# Mutating a nanobody against ribose-5-phosphate isomerase

The target is ribose-5-phosphate isomerase from the Patescibacteria group.

Target sequence: MTIFIGADHRGFELKDQIIEYLQSKNIRTEDLGNYEYDPQDDNPIYAQKIAQAVLQNPDVYLGIVICGSGVGVSIAANRYKGIYCGVALNPDQVKSIREHDHINILSIAADYQSFDEVKKMIDIFIETPKNQQRKYLRRLKIIDQENTSVHPVRT

Starting nanobody, numbered sequentially along the chain: QVQLVESGGGLVQAGDSLRLSCAASGRTFSRYLDGWFRQALGKEREFVAVISSRKGYTYYTDSVKGRFTISRDNAKNTVYLQMNSLKPEDTAVYYCARAEPKYFGRFYRPDGYDYWGQGTQVTVSS

Computed backbone of the complex, before any changes:
């Protein structure tokens, strides 16, 4: 298992805490940026790097992305087919979306979530196996299907 | 229980420099943020700069980038704000603040900080 992690300027400190924590658990962690303070950092850029890294081996690789709200990075990551990035409120929700939605990237909101809360969420994210029942796999297949047409709404 | 005491304010002319100091005492935390805020007459307290305790990460509000530098001296438990190329718009009461880390993404907000100094006046004449 390898975890790829990235944060913008809002998540600098939280990213440092998470890396320290994962290293204390002997979990291989790859920091994909930003590495130094950058007042011009754009959170979609590192979210895209994380998504691309996870897709190199989606059965084994996981991602953690951090910004102020957690939403902008999740939108950017989810533009990649095969990425299922989840924004979660608490550890119980992480368990559910890992099991049922097969999230492979966890999005964290530095403005709203403390390290103590996030630590519990990360533990569940890495420890919870995906549920392989056909209904969950079918739903992911629907999400991943390319849609090249837009159908008008009819009244 | 953290006490913060600012010093170094005063009256200066536009283009001058000042260095503010914030001496911290009391309970020590392994990980915290130190920030500078300012409040001009009739305005709300606004974020100026922040420095992290562990890795020294810094962030500045746009209006002071390239002119102000936040730093800390761990041996003295003191945070500094070096203010260069001062403008009349920099006139304010400057406050130092310390956050025990709960929500680190809120470093730009006054409600993200647990401990505050009394403030020091900086006045920049044209």
């Amino acid at each position: 298992m390898t975890i790829f992690i990235g944060a913008d300027h809002r998540g600098f400190e939280l990213k440092d805490q998470i890396i320290e924590y994962l290293q204390s658990k002997n979990i291989r962690t790859e920091d994909l940026g930003n590495y130094e303070y950058d007042p011009q950092d754009d959170n979609p850029i590192y979210a895209q790097k994380i998504a691309q890294a996870v897709l190199q081996n989606p059965d084994v690789y996981l991602g953690i992305v951090i910004c102020g709200s957690g939403v902008g990075v999740s939108i950017a990551a989810n533009r990649y087919k095969g990425i299922y990035c989840g924004v979660a409120l608490n550890p119980d929700q992480v368990k559910s979306i890992r099991e049922h939605d097969h999230i492979n990237i966890l999005s964290i909101a530095a403005d709203y979530q403390s390290f103590d809360e996030v630590k519990k969420m990360i533990d569940i994210f890495i420890e919870t196996p995906k549920n392989q029942q056909r209904k969950y796999l079918r739903r992911l297949k629907i999400i991943d299907q390319e849609n090249t047409s837009v159908h008008p709404v009819r009244t | 229980q953290v006490q913060l005491v600012e010093s170094g304010g005063g009256l200066v002319q536009a283009g001058d420099s000042l260095r503010l100091s914030c001496a911290a005492s009391g309970r020590t935390f392994s990980r915290y943020l130190d920030g500078w805020f300012r409040q001009a007459l009739g305005k709300e307290r606004e974020f100026v700069a922040v420095i992290s305790s562990r890795k020294g990460y810094t962030y500045y509000t746009d209006s002071v980038k390239g002119r102000f530098t936040i730093s800390r001296d761990n041996a003295k438990n003191t945070v500094y704000l070096q203010m260069n190329s001062l403008k009349p718009e920099d006139t304010a009461v400057y406050y130092c603040a310390r956050a025990e880390p709960k929500y680190f993404g809120r470093f730009y907000r006054p409600d993200g900080y647990d401990y505050w100094g009394q403030g020091t006046q900086v006045t920049v004449s044209s």

All structures and binding effects here are computed predictions, so experiments might show something different.

## Candidate 1

As a variant of the starting design, G105->I is predicted to be a much weaker binder. G105, in CDR3, makes a backbone-to-backbone hydrogen bond with target A110, whereas the isoleucine variant has no reliable pose. Glycine lets two backbones approach closely, and a branched side chain probably gets in the way. The starting design remains the running best.

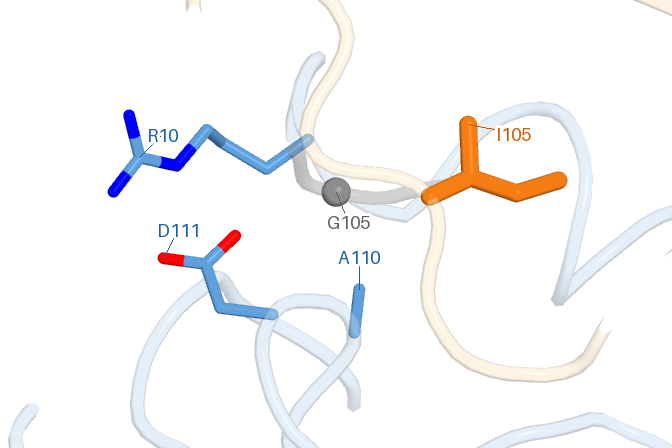
G105->I laid onto the earlier pose near target R10, A110 and D111, with the old residue gray, the new one orange and the target blue. In every panel, a dashed line is a polar contact in that particular model; the text follows the consensus of the predictions, so the two can differ.

## Candidate 2

Y59->T greatly weakens predicted binding. The CDR2 tyrosine rests against target H9 and Y37, and with threonine the model cannot place the binder confidently. The shorter side chain probably leaves too little contact with these rings in this setting. The mutation is set aside.

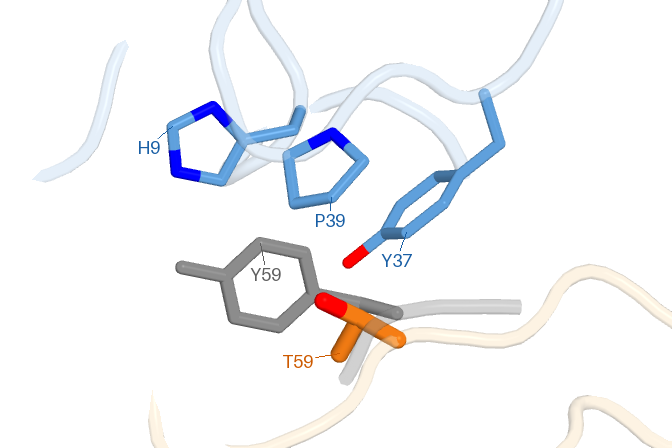
Y59->T beside target H9, Y37 and P39.

## Candidate 3

The F104->Y variant's predicted grip is about as tight as before. In CDR3, F104 lies against target E13. Tyrosine keeps that contact, adds packing against target L14 and Q17, and hydrogen-bonds to Q17. These extra contacts bring no clear gain, and the running best is unchanged.

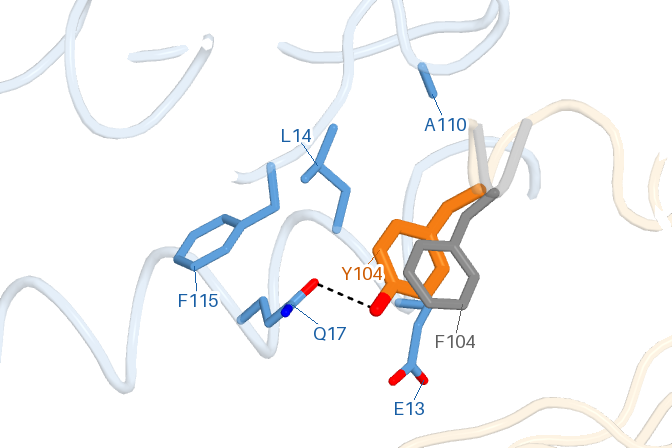
F104->Y with target E13, L14 and Q17 among the nearby residues.

## Candidate 4

With S52->N and Y57->F together in CDR2, the binder's predicted hold is far looser. S52 only grazes target E13, while Y57 leans on target F12. The variant has no dependable pose, so we cannot tell whether the larger amide or the missing hydroxyl is responsible. Neither mutation is kept.

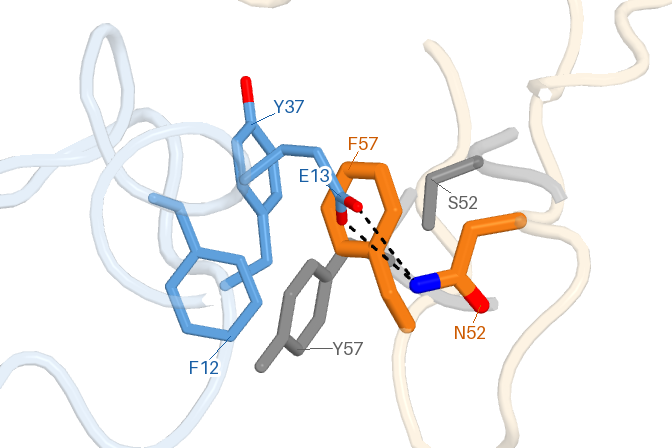
S52->N and Y57->F near target F12, E13 and Y37.

## Candidate 5

As a variant of the running best, Y103->Q is predicted to bind much more weakly. This CDR3 tyrosine lies along target loop residues D111, Y112, Q113 and S114, but with glutamine no convincing complex forms. A flexible, polar side chain seems a poor substitute for a broad, flat ring. Y103 stays.

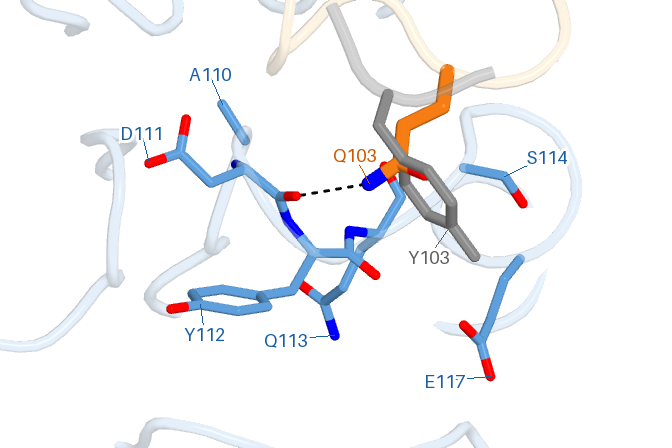
Y103->Q beside the target stretch from A110 to S114.

## Candidate 6

Combining R54->L, Y103->E and G105->Q sharply weakens predicted binding and leaves the pose uncertain. Leucine cannot make the salt bridge from CDR2 residue R54 to target E20. Glutamate replaces the ring at 103 with a negative charge near target D111, and glutamine may crowd the backbone bond to target A110. Any of these could contribute, and all are dropped.

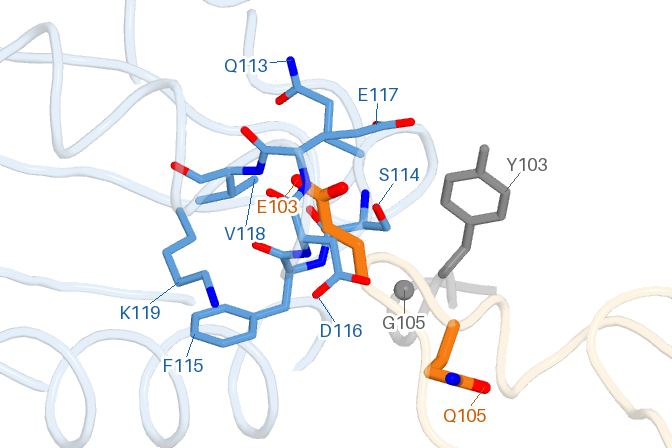
Y103->E and G105->Q laid onto the earlier pose, with target residues Q113 through K119.

## Candidate 7

With Y57->H, Y103->I and F107->N, the predicted grip is much looser than before. The original rings cover separate target patches: Y57 meets F12, Y103 meets D111 through S114, and CDR3's F107 meets H9 and R10. The variant cannot be placed reliably, perhaps because all three side chains shrink at once. The starting design is still the running best.

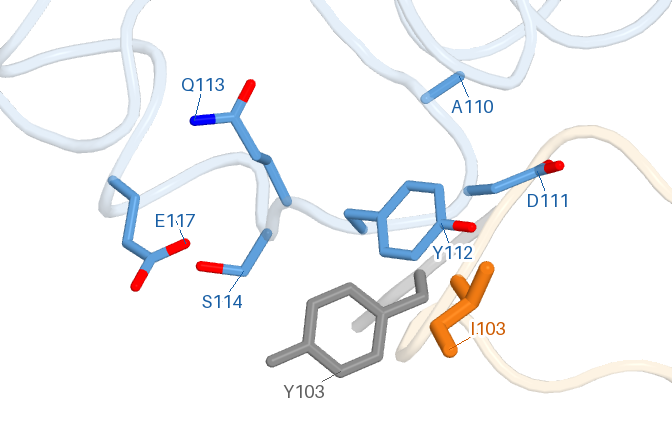
Y103->I beside the target stretch from A110 to S114.

## Candidate 8

Changing Y57->W, Y59->T and F104->Y together makes the predicted hold far tighter. W57 keeps the contact with target F12, reaches target Y37 and hydrogen-bonds to target E13. T59 still touches Y37 but gives up target H9, and Y104 lies against E13. Elsewhere, binder R31 gains packing against target D16, binder L33 meets E13, and binder F107 shifts from target R10 to Y37.

Recall that Y59->T alone is strongly unfavorable and F104->Y alone is about neutral. Tryptophan's larger ring may fill space that threonine frees, although W57 is not tested alone. All three mutations enter the new running best.

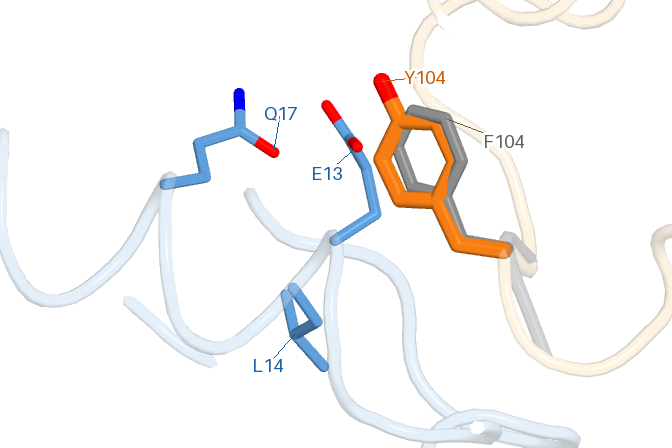
F104->Y beside target E13, L14 and Q17.

## Candidate 9

As a variant of the new running best, Y103->A with F107->L is a much weaker predicted binder, with no trustworthy pose. Alanine removes the ring lying along target D111 through S114, and leucine replaces the ring against target Y37. Both are hydrophobic, so the loss may reflect size and shape, though their effects cannot be separated. Neither is kept.

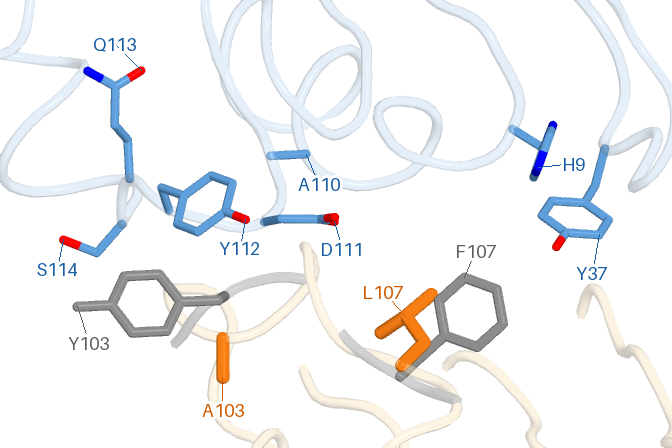
Y103->A and F107->L laid onto the earlier pose near target H9, Y37 and A110 through S114.

## Candidate 10

S52->N with G105->R greatly weakens predicted binding, and the model settles on no clear pose. In the running best, S52 just brushes target E13, while the G105 backbone hydrogen-bonds to both target R10 and A110. Arginine could crowd that close approach, as isoleucine seems to, but asparagine may share the blame. Both mutations are discarded.

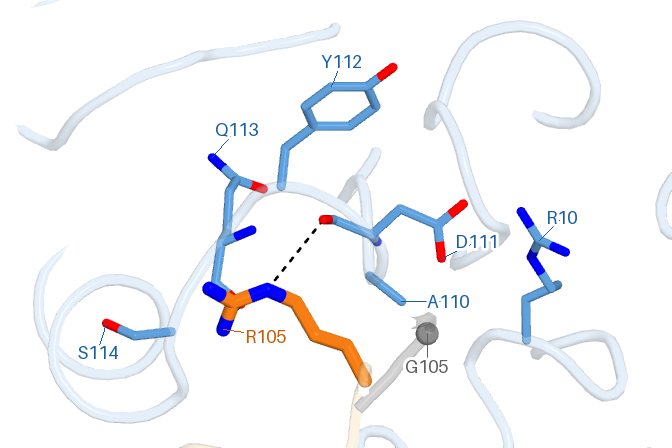
G105->R beside target R10 and A110 through S114.

## Candidate 11

The Y104->D variant's predicted grip is far looser. Y104 rests against target E13, whereas the aspartate variant has no reliable placement. Losing the ring and putting a carboxylate near a glutamate are both plausible costs. Y104 stays.

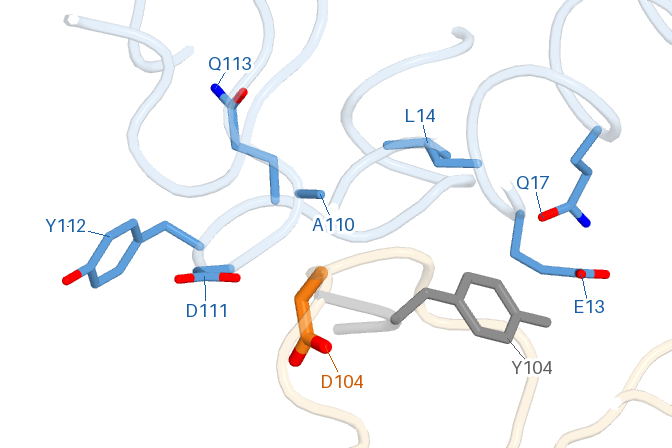
Y104->D laid onto the earlier pose near target E13, L14, Q17 and A110 through Q113.

## Candidate 12

Under Y104->F and F107->Q, the predicted hold becomes much looser. F104 still meets target E13 and adds Q17, while Q107 trades packing against target Y37 for a hydrogen bond to it. Binder Y103 also loses contact with target D111, Y112 and Q113, suggesting that CDR3 sits differently. Since phenylalanine and tyrosine perform alike at 104 in the starting design, Q107 is the likelier cause, though it is not isolated. The running best stands.

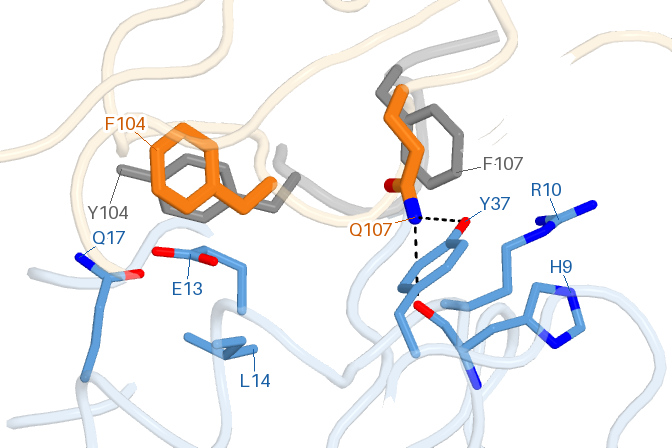
Y104->F and F107->Q near target H9, R10, E13, L14, Q17 and Y37.

## Candidate 13

As a variant of the running best, S53->N with Y103->F is predicted to be a stronger binder. F103 retains the tyrosine's contacts with target D111 through S114, so the hydroxyl appears dispensable. Position 53, in CDR2, has no consistent target contact before or after. Binder S52 now hydrogen-bonds to target E13, and binder R31 gains packing there. These adjustments may explain the gain, but neither mutation can take sole credit. Both are carried forward.

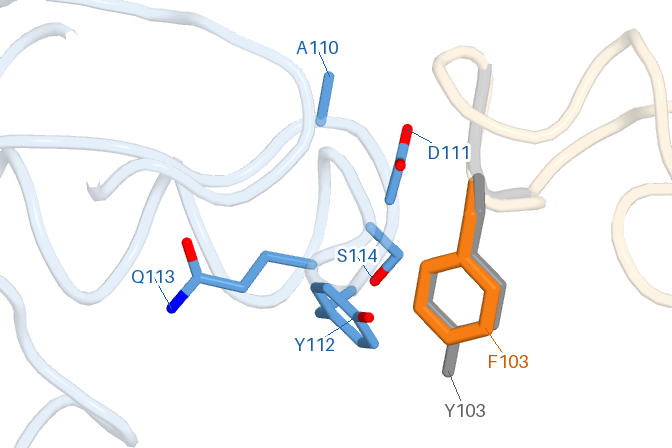
Y103->F beside the target stretch from A110 to S114.

## Candidate 14

Y104->S with G105->Q severely weakens predicted binding. Serine removes the ring against target E13, and glutamine adds bulk where the binder's backbone bonds to target R10 and A110. With the pose unresolved, either or both could be responsible. The running best is unchanged.

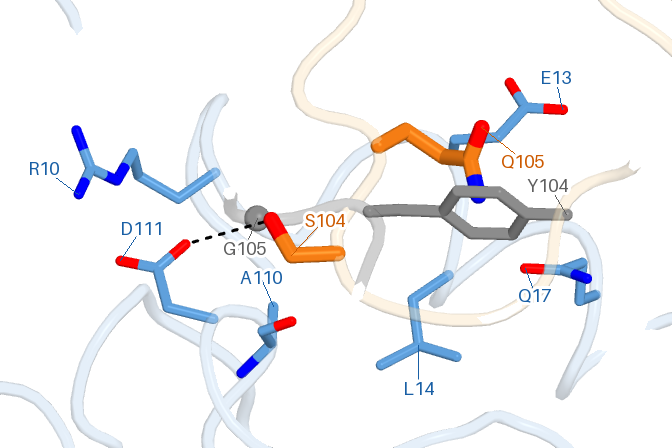
Y104->S and G105->Q near target R10, E13, L14, Q17, A110 and D111.

## Candidate 15

The F107->Y variant's predicted grip is tighter than before. F107 lies against target Y37. Tyrosine preserves that packing, adds a hydrogen bond to Y37 and also contacts target R10. Q107 in candidate 12 makes a hydrogen bond too but loses the packing, so the advantage probably lies in having both. This variant becomes the running best.

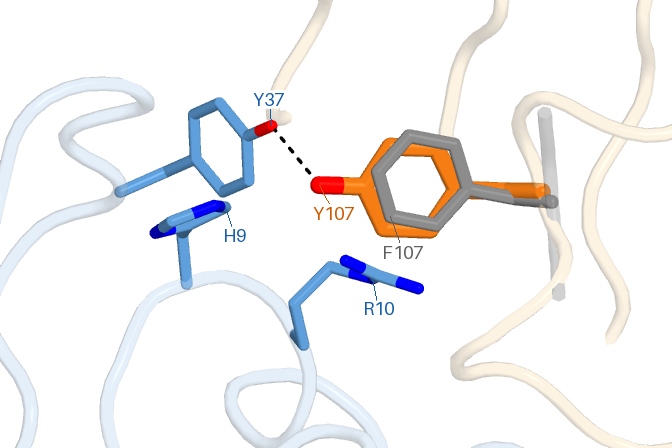
F107->Y beside target H9, R10 and Y37.

## Candidate 16

The change R31->M leaves the predicted hold far looser. From CDR1, R31 forms salt bridges with E13, D16 and E20 on a target helix and lies against D16 and Q17. Methionine merely touches E13, and binder L33 loses its contact there. Binder R54 picks up a salt bridge to D16 and binder Y104 reaches target L14 and Q17, but these do not compensate. The acidic patch appears to need the positive charge, and R31 stays.

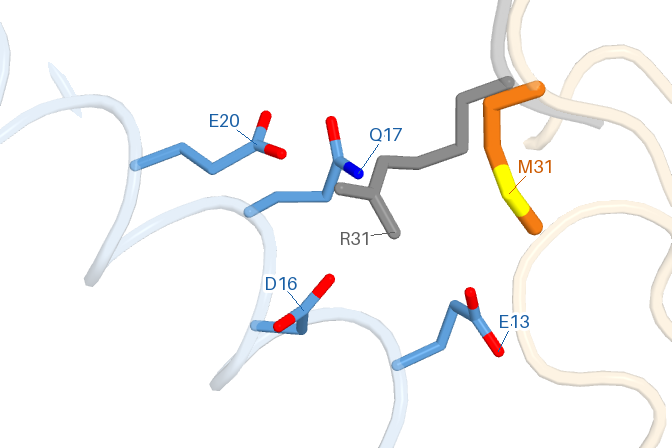
R31->M beside target E13, D16, Q17 and E20.

## Candidate 17

As a variant of the running best, the combination of R31->H, W57->I and Y104->R is a much weaker predicted binder, without a credible pose. Histidine is shorter than arginine and mostly neutral, a likely mismatch for target E13, D16 and E20. Isoleucine lacks tryptophan's broad face for target F12 and Y37 and its hydrogen bond to E13, while arginine removes the ring at 104. The costs cannot be separated, and none of the three is kept.

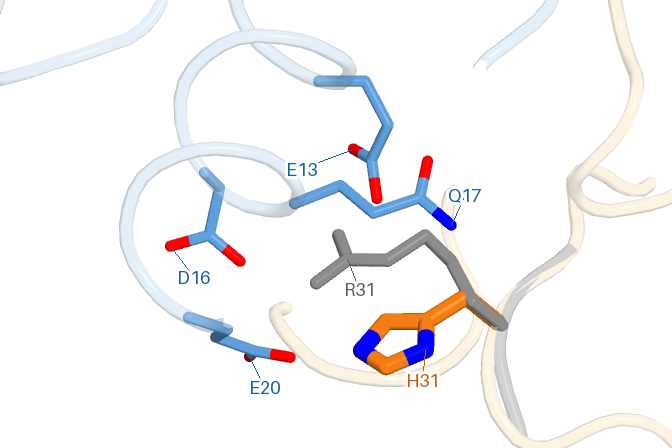
R31->H laid onto the earlier pose near target E13, D16, Q17 and E20.

## Candidate 18

Y104->K greatly weakens predicted binding. A positive charge might seem to suit target E13, against which Y104 rests, yet the lysine variant finds no reliable pose. Aspartate fares similarly, suggesting that an aromatic ring matters more here than either charge. Y104 stays.

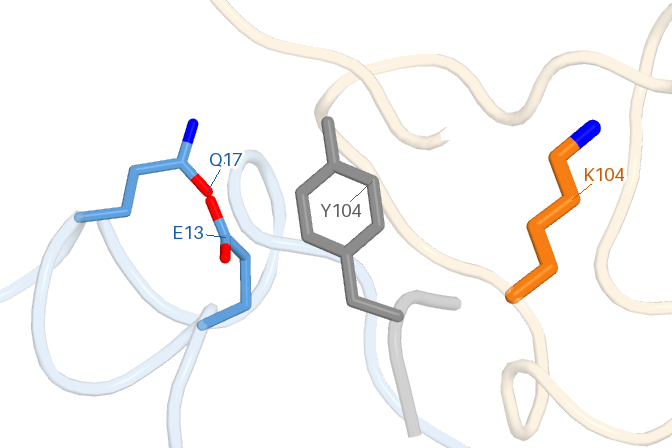
Y104->K laid onto the earlier pose beside target E13 and Q17.

## What this target wants

The best design overall is candidate 15, which carries S53->N, Y57->W, Y59->T, Y103->F, F104->Y and F107->Y. It has a confidently modelled interface and is predicted to bind far better than the starting design.

Final sequence: QVQLVESGGGLVQAGDSLRLSCAASGRTFSRYLDGWFRQALGKEREFVAVISNRKGWTTYTDSVKGRFTISRDNAKNTVYLQMNSLKPEDTAVYYCARAEPKFYGRYYRPDGYDYWGQGTQVTVSS

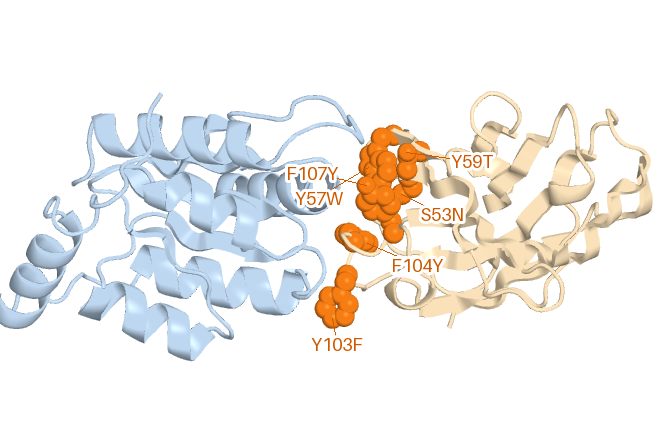
The final complex, with the target pale blue, the binder pale orange and the side chains that differ from the start as orange spheres.

The predictions favor positive charge facing the target's acidic helix. Binder R31 bridges E13, D16 and E20, supported by K55 at D16 and R54 at E20. Only R31 is probed alone, and neutral methionine there is costly.

They also favor aromatic rings at several binder positions: tryptophan at 57 against target F12 and Y37, phenylalanine or tyrosine at 103 along target D111 through S114, either of those at 104 against target E13, and tyrosine at 107 to both pack and hydrogen-bond with target Y37. Glycine is preferred at 105, where the backbone meets target R10 and A110.

The changes to avoid, by these predictions, are adding a side chain at 105, removing the charge at 31, and replacing the rings at 103, 104 or 107 with non-aromatic residues, though the evidence at 107 comes only from combinations. Threonine at 59 is unfavorable alone and works here only alongside W57 and Y104, so judge each mutation together with its neighbors.